Client: Which surface does this 63-residue minibinder cover on its target, the UPF0336 protein Acel_0288 from Acidothermus?

Target: MPAADLVGRSFAPDFPYEVSRSKIREFAAAIGDRHPAYHDVAAAQSLGHPDLVAPPTFAIVATLPASEQLVRDLGLDFASVVHGDQRFTLNRPIYAGDVLHVTVTVERARAVAGNTILTTRSDITDAARQPVGAAYTTLVIRESA

Starting binder: MRRRRATLAILRETDDGRLKPLYAVEVEVEVDDDNPFTFTFRLSRFRDFPPDFQIIGVRVEYL

Predicted structure:
């Protein structure tokens, strides 16, 4: 399939991602960030947050499964994917209790030297359809022989 | 936008859905001083990173 035909293809999971306190704590611990707002509800609330705050890159937990399915839907081998550039632009923090709806769209696609280079945009909205943020990802998928 | 030092942690998701640290490198990120919840970083050495796609976390030093 020509790379240009991939632009505009999208995927949205059937179910939203429910942000739990446990996953926020797990993610923060895994990245080695001990900031109290990621671990202690009272600490997060003393800083003006409604509940635990997710670290800024936590959005990847919600967007990665959608990205994987999009790549599969395009007929590309996700096992051949190399992660390139990553950018997050959040309109607000992600909190425990958020219900996140993700739509991943191919913004750009190029074929270069037997690889497909995709730039995807993941739009994240809450249960009230208000924007939470966006993630922009560059993926390099090696062409299988 | 302001450049800051950060630790980029590459995470692996185990079969049971747990997140484990795999690798960490020092990177520069761009942070919007007017919106601390908006930032950009580049993974400029993507060919040197692990062969399977990873969950990426960033620990940014606080002001």
């Amino acid at each position: 399939m020509p790379a240009a035909d991939l632009v505009g293809r999208s995927f949205a999971p059937d179910f939203p991602y429910e942000v739990s306190r446990s996953k926020i704590r797990e993610f923060a611990a895994a990245i080695g960030d001990r900031h109290p707002a990621y671990h202690d509800v009272a600490a997060a609330q003393s800083l003006g947050h409604p509940d635990l705050v997710a670290p800024p890159t936590f959005a990847i937990v919600a967007t990665l499964p959608a990205s994987e399915q999009l790549v599969r839907d395009l007929g590309l081998d996700f096992a051949s994917v190399v992660h390139g550039d990553q950018r997050f632009t959040l309109n607000r923090p992600i909190y425990a209790g958020d219900v996140l709806h993700v739509t991943v769209t191919v913004e750009r696609a190029r074929a270069v030297a037997g690889n497909t280079i995709l730039t995807t945009r993941s739009d994240i909205t809450d249960a009230a359809r208000q924007p939470v943020g966006a993630a922009y990802t560059t993926l390099v998928i090696r062409e299988s022989a | 936008m302001r450049r800051r030092r950060a630790t980029l942690a590459i995470l692996r998701e185990t079969d049971d859905g747990r997140l484990k640290p795999l690798y960490a490198v020092e990177v520069e990120v761009e942070v919007d001083d007017d919106n601390p919840f908006t930032f950009t970083f580049r993974l400029s050495r993507f060919r040197d990173f692990p062969p399977d796609f990873q969950i990426i976390g960033v620990r940014v030093e606080y002001l």

Consultant: It covers the target strand from H83 to L90, a helical patch around F27, A30 and I31, the adjoining G32 and D33, and a second helix bearing T57 and L64. The binder's third strand pairs with that target strand, backbone to backbone. Every structure and binding effect here is computed rather than measured.

Client: Would L43S with D52R outcompete the starting binder?

Consultant: Yes, it is predicted to, and this design becomes the current lead. Both substitutions sit in binder loops. L43 rests against target H83 and G84, which the small, polar serine only grazes. Position 52 has no lasting contact with either charge, so the contacts leave the gain unexplained.

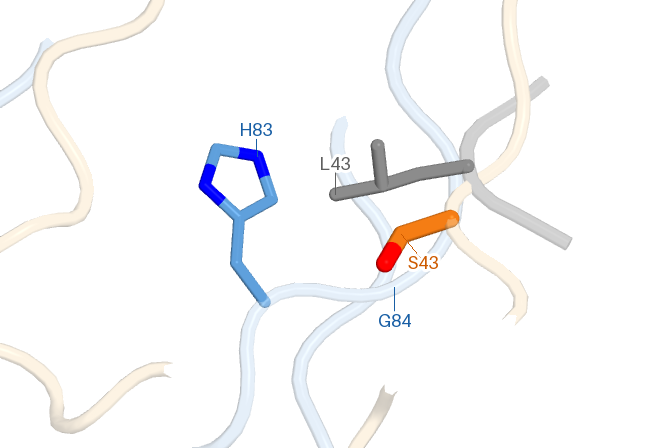
L43S beside target H83 and G84, with the old side chain gray, the new one orange and target residues blue. These views use one predicted model apiece and draw its polar contacts as dashes; the text follows the consensus of the predictions, so the two can differ.

Client: What is the expected outcome of T40Y with Q54F, relative to the current lead?

Consultant: Binding is likely impaired, so neither is kept. In the lead, binder T40 lies against target R87, while Q54, in a binder loop, skims target L64 and H83. Both become bulky aromatics, but the variant has no reliable placement on the target to show which matters.

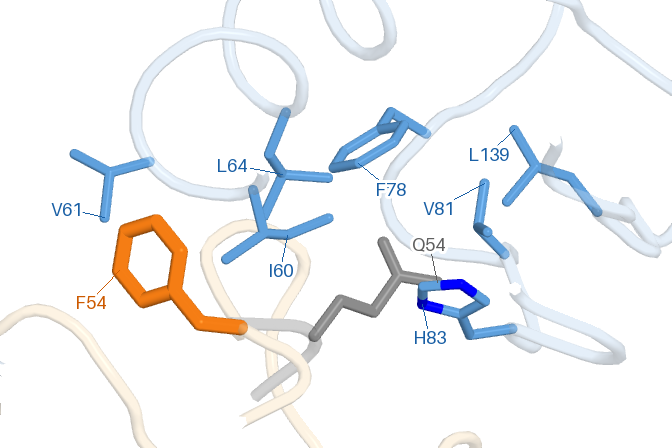
Q54F among target residues including L64, F78 and H83.

Client: In short, what should G57K do to binding?

Consultant: It is expected to diminish binding greatly, and is dropped. G57, on the binder's fourth strand, lies just within reach of target F27, I31 and T57. The lysine variant cannot be placed with confidence; my inference is that a long, charged side chain fits poorly in this largely nonpolar space.

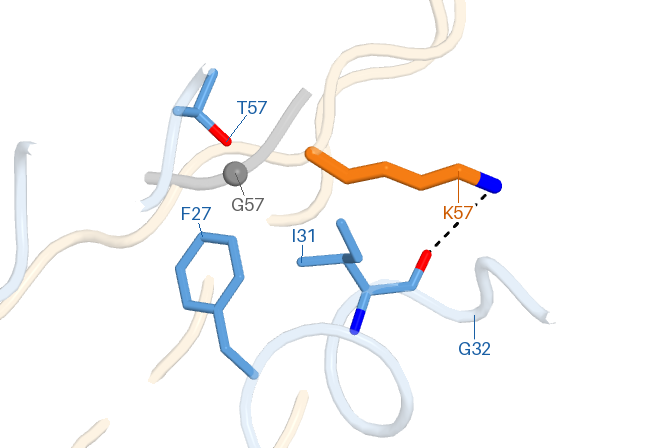
G57K with target F27, I31, G32 and T57.

Client: Is P21I with F46W better, worse or the same?

Consultant: Far worse in the prediction, so the lead stands. P21, on the binder's second strand, meets target A30, and F46, in the binder's helix, meets target G84. Larger side chains might crowd either spot, but there is no dependable bound model to tell.

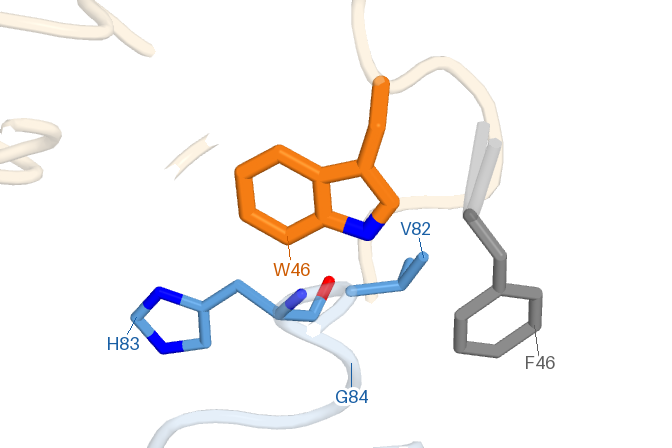
F46W near target V82, H83 and G84, with the variant laid onto the earlier design's pose.

Client: Would L11F, F41V, R42F and P51G together outcompete the current lead?

Consultant: No, they would plausibly lose by a wide margin, and are discarded. In the lead, binder L11 sits on target F27, A30 and I31; binder F41 on target Q86 and F88; and binder P51 on target F78, S80 and V81. R42F also removes the charge behind a salt bridge to target D85. The new arrangement is uncertain, and no single substitution can be blamed.

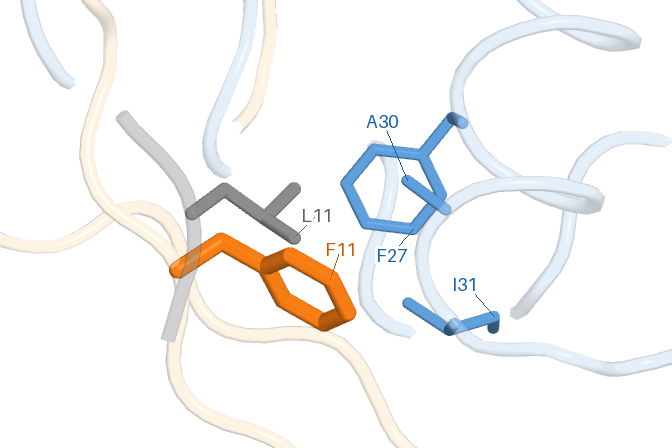
L11F with target F27, A30 and I31.

Client: How is A9L with F46Y expected to compare?

Consultant: Binding is likely impaired, and the lead stays. A9, on the binder's first strand, touches target I31, and binder F46 touches target G84. The bigger leucine or the added hydroxyl may be hard to accommodate, though no trustworthy model of the complex confirms it.

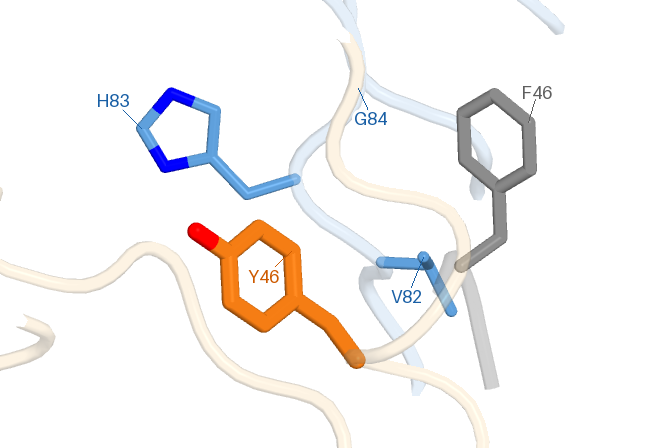
F46Y near target V82, H83 and G84, with the variant superimposed on the earlier design's pose.

Client: Briefly, what is the expected effect of F37Y with F41I?

Consultant: They are expected to enhance binding, and both carry forward. In the loop before the binder's third strand, Y37 keeps the contacts with target L90 and P93 and adds P56. Binder I41 retains the backbone hydrogen bond to target Q86 but gives up F88. Binder N35 gains a hydrogen bond to the target L90 backbone, while binder R42 loses its packing against target D85. The added contacts may outweigh the losses.

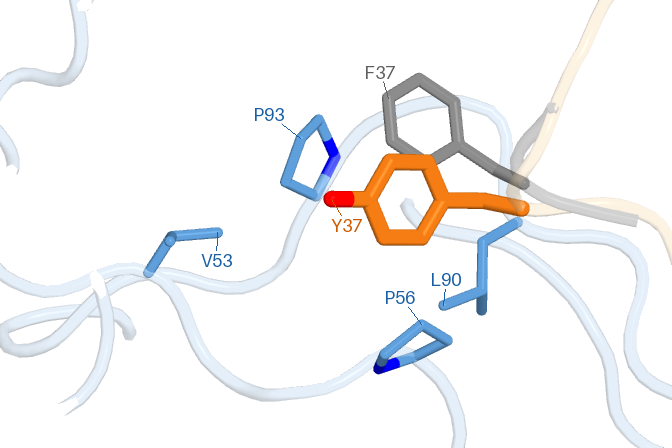
F37Y with target V53, P56, L90 and P93.

Client: Is G17R better, worse or the same as the current lead?

Consultant: About the same, as predicted, so glycine stays. This position on the binder's second strand hydrogen-bonds to target K23 through its backbone, which either residue can supply. The arginine side chain adds no contact.

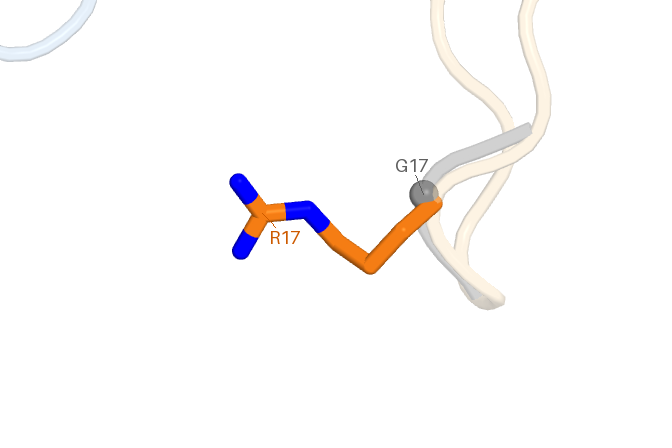
G17R, with no target residue close enough to be drawn.

Client: Would P21K, I41M, R47Q and R59H outcompete the lead?

Consultant: No, this design would plausibly lose, and it is set aside. Binder R59 lies against target D33, whereas histidine only brushes target I31. Binder K21 loosens the contact with target A30, and positions 41 and 47 keep their partners. Binder N35 loses its hydrogen bond, although R18 and L19 gain contacts with target E26 and K23, respectively. Losing a positive charge beside an aspartate may contribute.

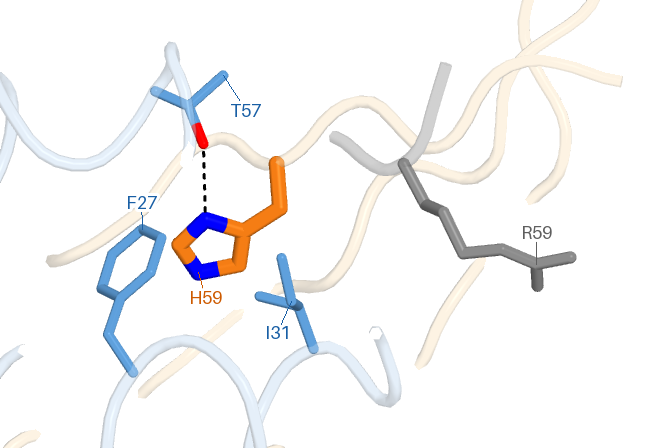
R59H with target F27, I31 and T57, the old binder laid onto the new pose.

Client: What outcome is expected for I56V alone?

Consultant: Binding is likely impaired, so isoleucine remains. On the binder's fourth strand, I56 leans on target Q86, while valine meets target H83 instead. Both are branched and nonpolar, which suggests that isoleucine's extra carbon gives useful reach.

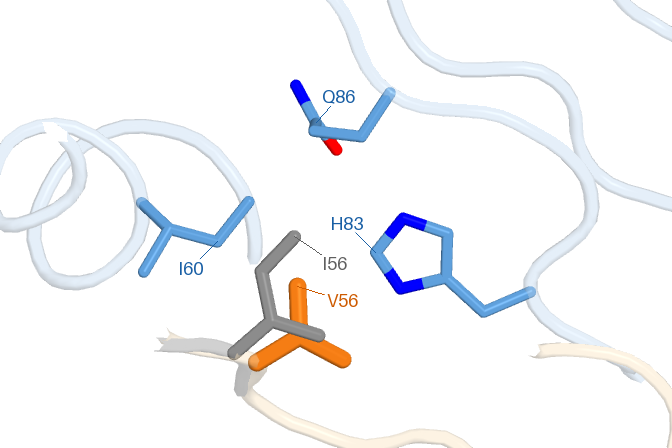
I56V with target I60, H83 and Q86.

Client: What is the short answer on P21Y?

Consultant: It is expected to have essentially no effect, and is not adopted. Binder P21 rests on target A30, which tyrosine hardly reaches despite its size. That small contact seems to contribute little.

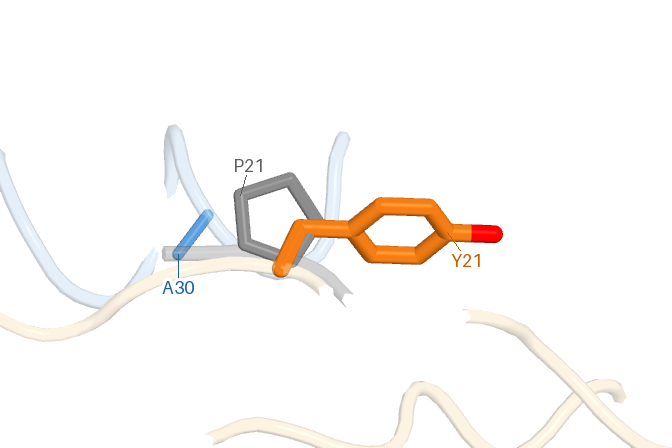
P21Y beside target A30.

Client: Does F39I come out better, worse or the same?

Consultant: Better, by prediction, and it joins the lead. On the binder's third strand, F39 contacts target P56, T57 and F88. Isoleucine keeps only the P56 packing and the backbone hydrogen bond to F88. Fewer contacts do not explain a gain, but a side chain branched near the backbone favors strand geometry and may steady the pairing.

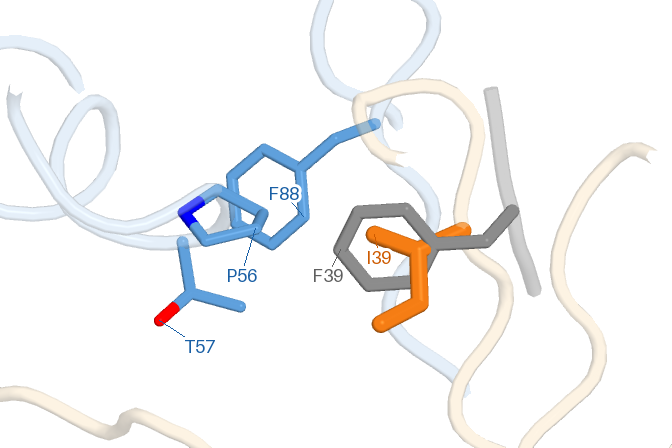
F39I with target P56, T57 and F88.

Client: Would P51R with F53L outcompete the current lead?

Consultant: Plausibly not; they look evenly matched in the prediction, so the lead is unchanged. In this binder loop, F53 meets target H83, and leucine adds target L64, F78, V81 and L139. However, R51 gives up proline's contact with target S80 and its backbone hydrogen bond to target V82. The two effects may cancel.

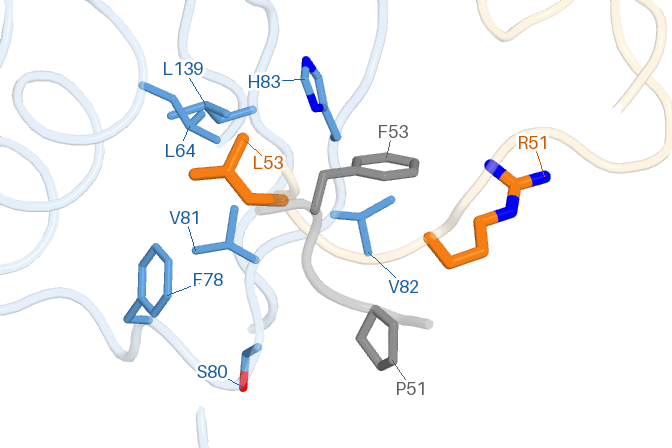
F53L and P51R with target residues including L64, F78, V82 and H83.

Client: What is the expected outcome of F46L with I55Y?

Consultant: Binding is likely improved, and both are kept. On the binder's fourth strand, I55 reaches only target L64, whereas tyrosine spreads over I60, V61, L64 and P65. Binder L46 eases away from target H83 and G84. Binder F53 gains target S67, while binder L19 loses target F27 and binder P51 its bond to target V82. A broad ring on a nonpolar helix face could explain the gain, though I55Y is not isolated.

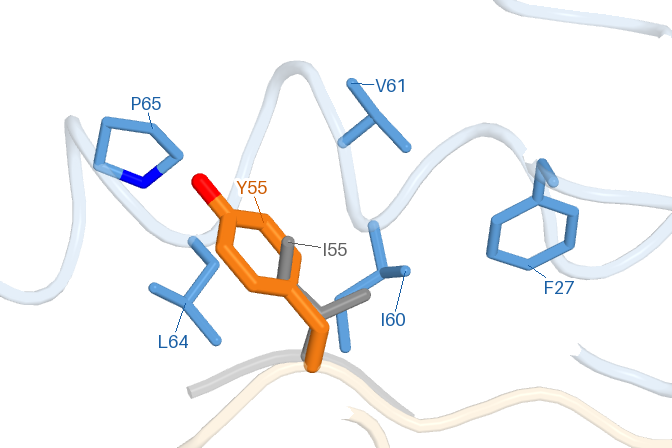
I55Y with target F27, I60, V61, L64 and P65.

Client: In brief, what should T40Y, P51F and R59E do together?

Consultant: They are expected to diminish binding sharply, and none is retained. Binder R59 hydrogen-bonds to the backbone of target G32 and lies against D33. Glutamate loses that bond and probably repels the aspartate. Binder Y40 still meets target R87, but F51 loses proline's backbone bond to target H83. Binder L19 and S43 shed contacts too, so several causes are possible.

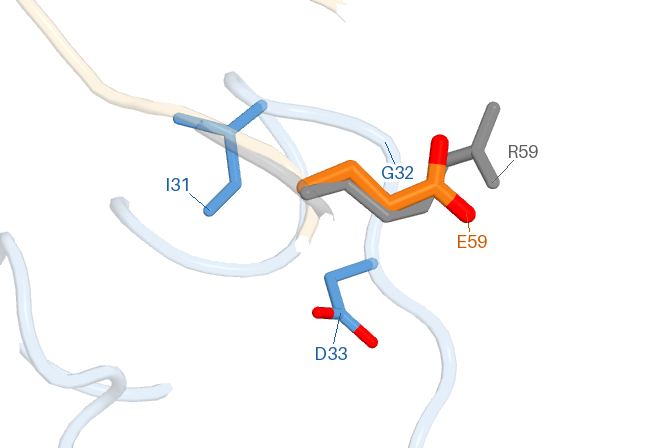
R59E with target I31, G32 and D33.

Client: Is the design with P21A, R42A, F53K and G57S better, worse or the same?

Consultant: Far worse, as computed, so the lead holds. By now binder F53 nestles among target L64, S67, F78, V81, H83, T137 and L139. Lysine makes no lasting contact there, plausibly because the pocket is mostly nonpolar. R42A removes the salt bridge to target D85, P21A loosens the contact with target A30, and binder Y37 and S43 lose backbone bonds. Binder S57 gains packing on target F27 and a hydrogen bond to target T57, without rescuing the combination.

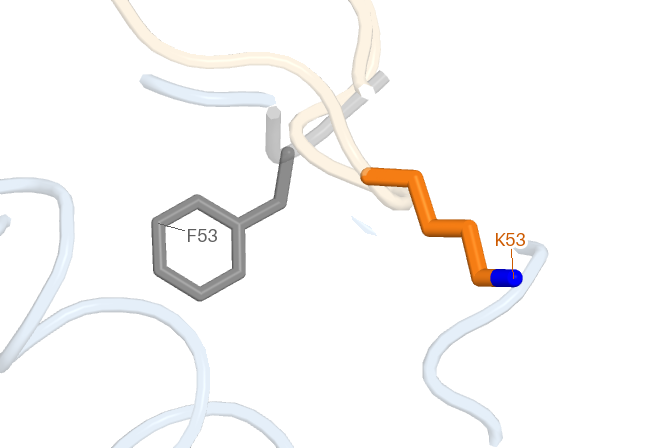
F53K, with the old binder laid onto the new pose and no target residue near enough to draw.

Client: Would I39V with R59E outcompete the current lead?

Consultant: No, it is predicted to lose heavily, and is dropped. Binder V39 preserves isoleucine's contacts with target P56 and F88. Binder E59 again loses the bond to target G32 and puts a negative charge beside D33, while binder L19 and F53 lose some contacts. Two large setbacks share R59E, making it the stronger suspect.

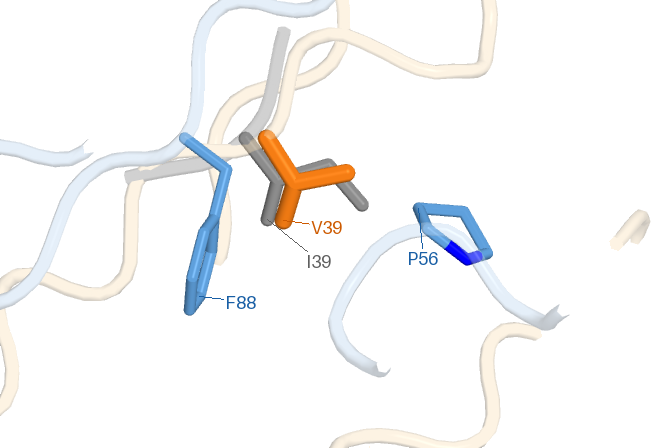
I39V with target P56 and F88.

Client: How are T40Y, P51F and Q54T expected to compare with the lead?

Consultant: Binding is likely improved, and all three carry forward. Binder Y40 keeps target R87 and adds packing and a hydrogen bond to target D85, as suits a ring with a hydroxyl. Binder F51 retains the backbone bond to target H83 and now packs against it. Binder T54 bonds to H83 through its backbone, as glutamine does. The first two substitutions fare poorly alongside R59E, which further implicates that glutamate, although Q54T may also help.

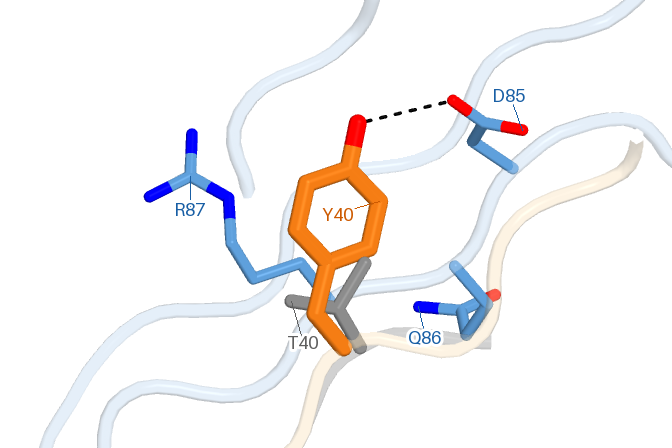
T40Y with target D85, Q86 and R87.

Client: What effect is expected from L11M, T38N, I39V and F53G?

Consultant: They are expected to enhance binding, and this becomes the lead. Binder G53 vacates the pocket and makes a backbone hydrogen bond to target E68. Binder F51 gains target L64 and S67, apparently taking over the missing ring's role, while binder T54 loses its bond to target H83. Binder N38 trades packing on target T89 for a hydrogen bond to the L90 backbone. Binder M11 covers the same patch as leucine, and V39 loses target P56 but stays paired with target F88. No one substitution can take the credit.

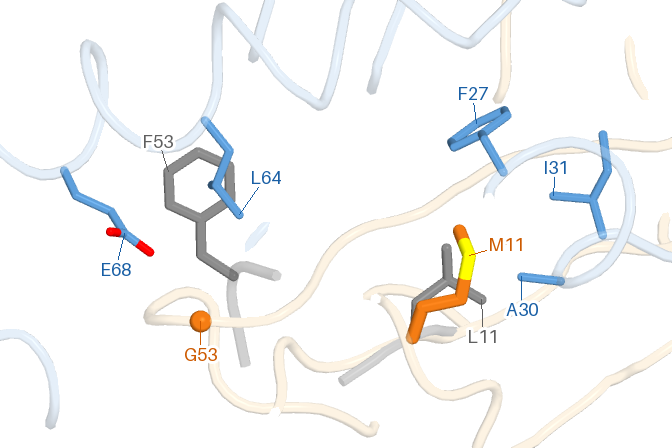
F53G and L11M with target F27, A30, I31, L64 and E68, the old binder laid onto the new pose.

Client: Which design is best overall?

Consultant: That one, which has a confidently modelled interface and is predicted to bind far better than the start. It carries L11M, F37Y, T38N, F39V, T40Y, F41I, L43S, F46L, P51F, D52R, F53G, Q54T and I55Y.

Final binder: MRRRRATLAIMRETDDGRLKPLYAVEVEVEVDDDNPYNVYIRSSRLRDFPFRGTYIGVRVEYL

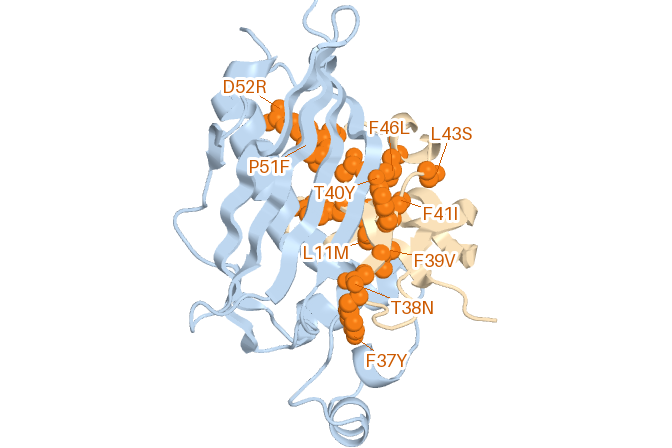
The whole final complex, with the target pale blue, the binder pale orange and side chains that differ from the start as orange spheres.

Client: What does this target want from a binder?

Consultant: The predictions favor backbone pairing of binder positions 37, 39 and 41 with target L90, F88 and Q86, using compact, branched side chains at 39 and 41 and tyrosines at 37 and 40. They also favor nonpolar cover: leucine or methionine at binder 11 over target F27, A30 and I31, tyrosine at 55 against the helix around target L64, and isoleucine at 56. The pocket lined by target L64, F78, V81 and L139 suits a large hydrophobic side chain, supplied from binder 53 or 51. Arginine at binder 59 complements target G32 and D33.

They disfavor lysine at binder 57 and shortening I56, each seen alone. Negative charge at 59 and leaving the pocket unfilled also look costly, as may extra bulk at 9 or 46. Those cautions, like most of the preferences, are inferred from substitutions made in groups.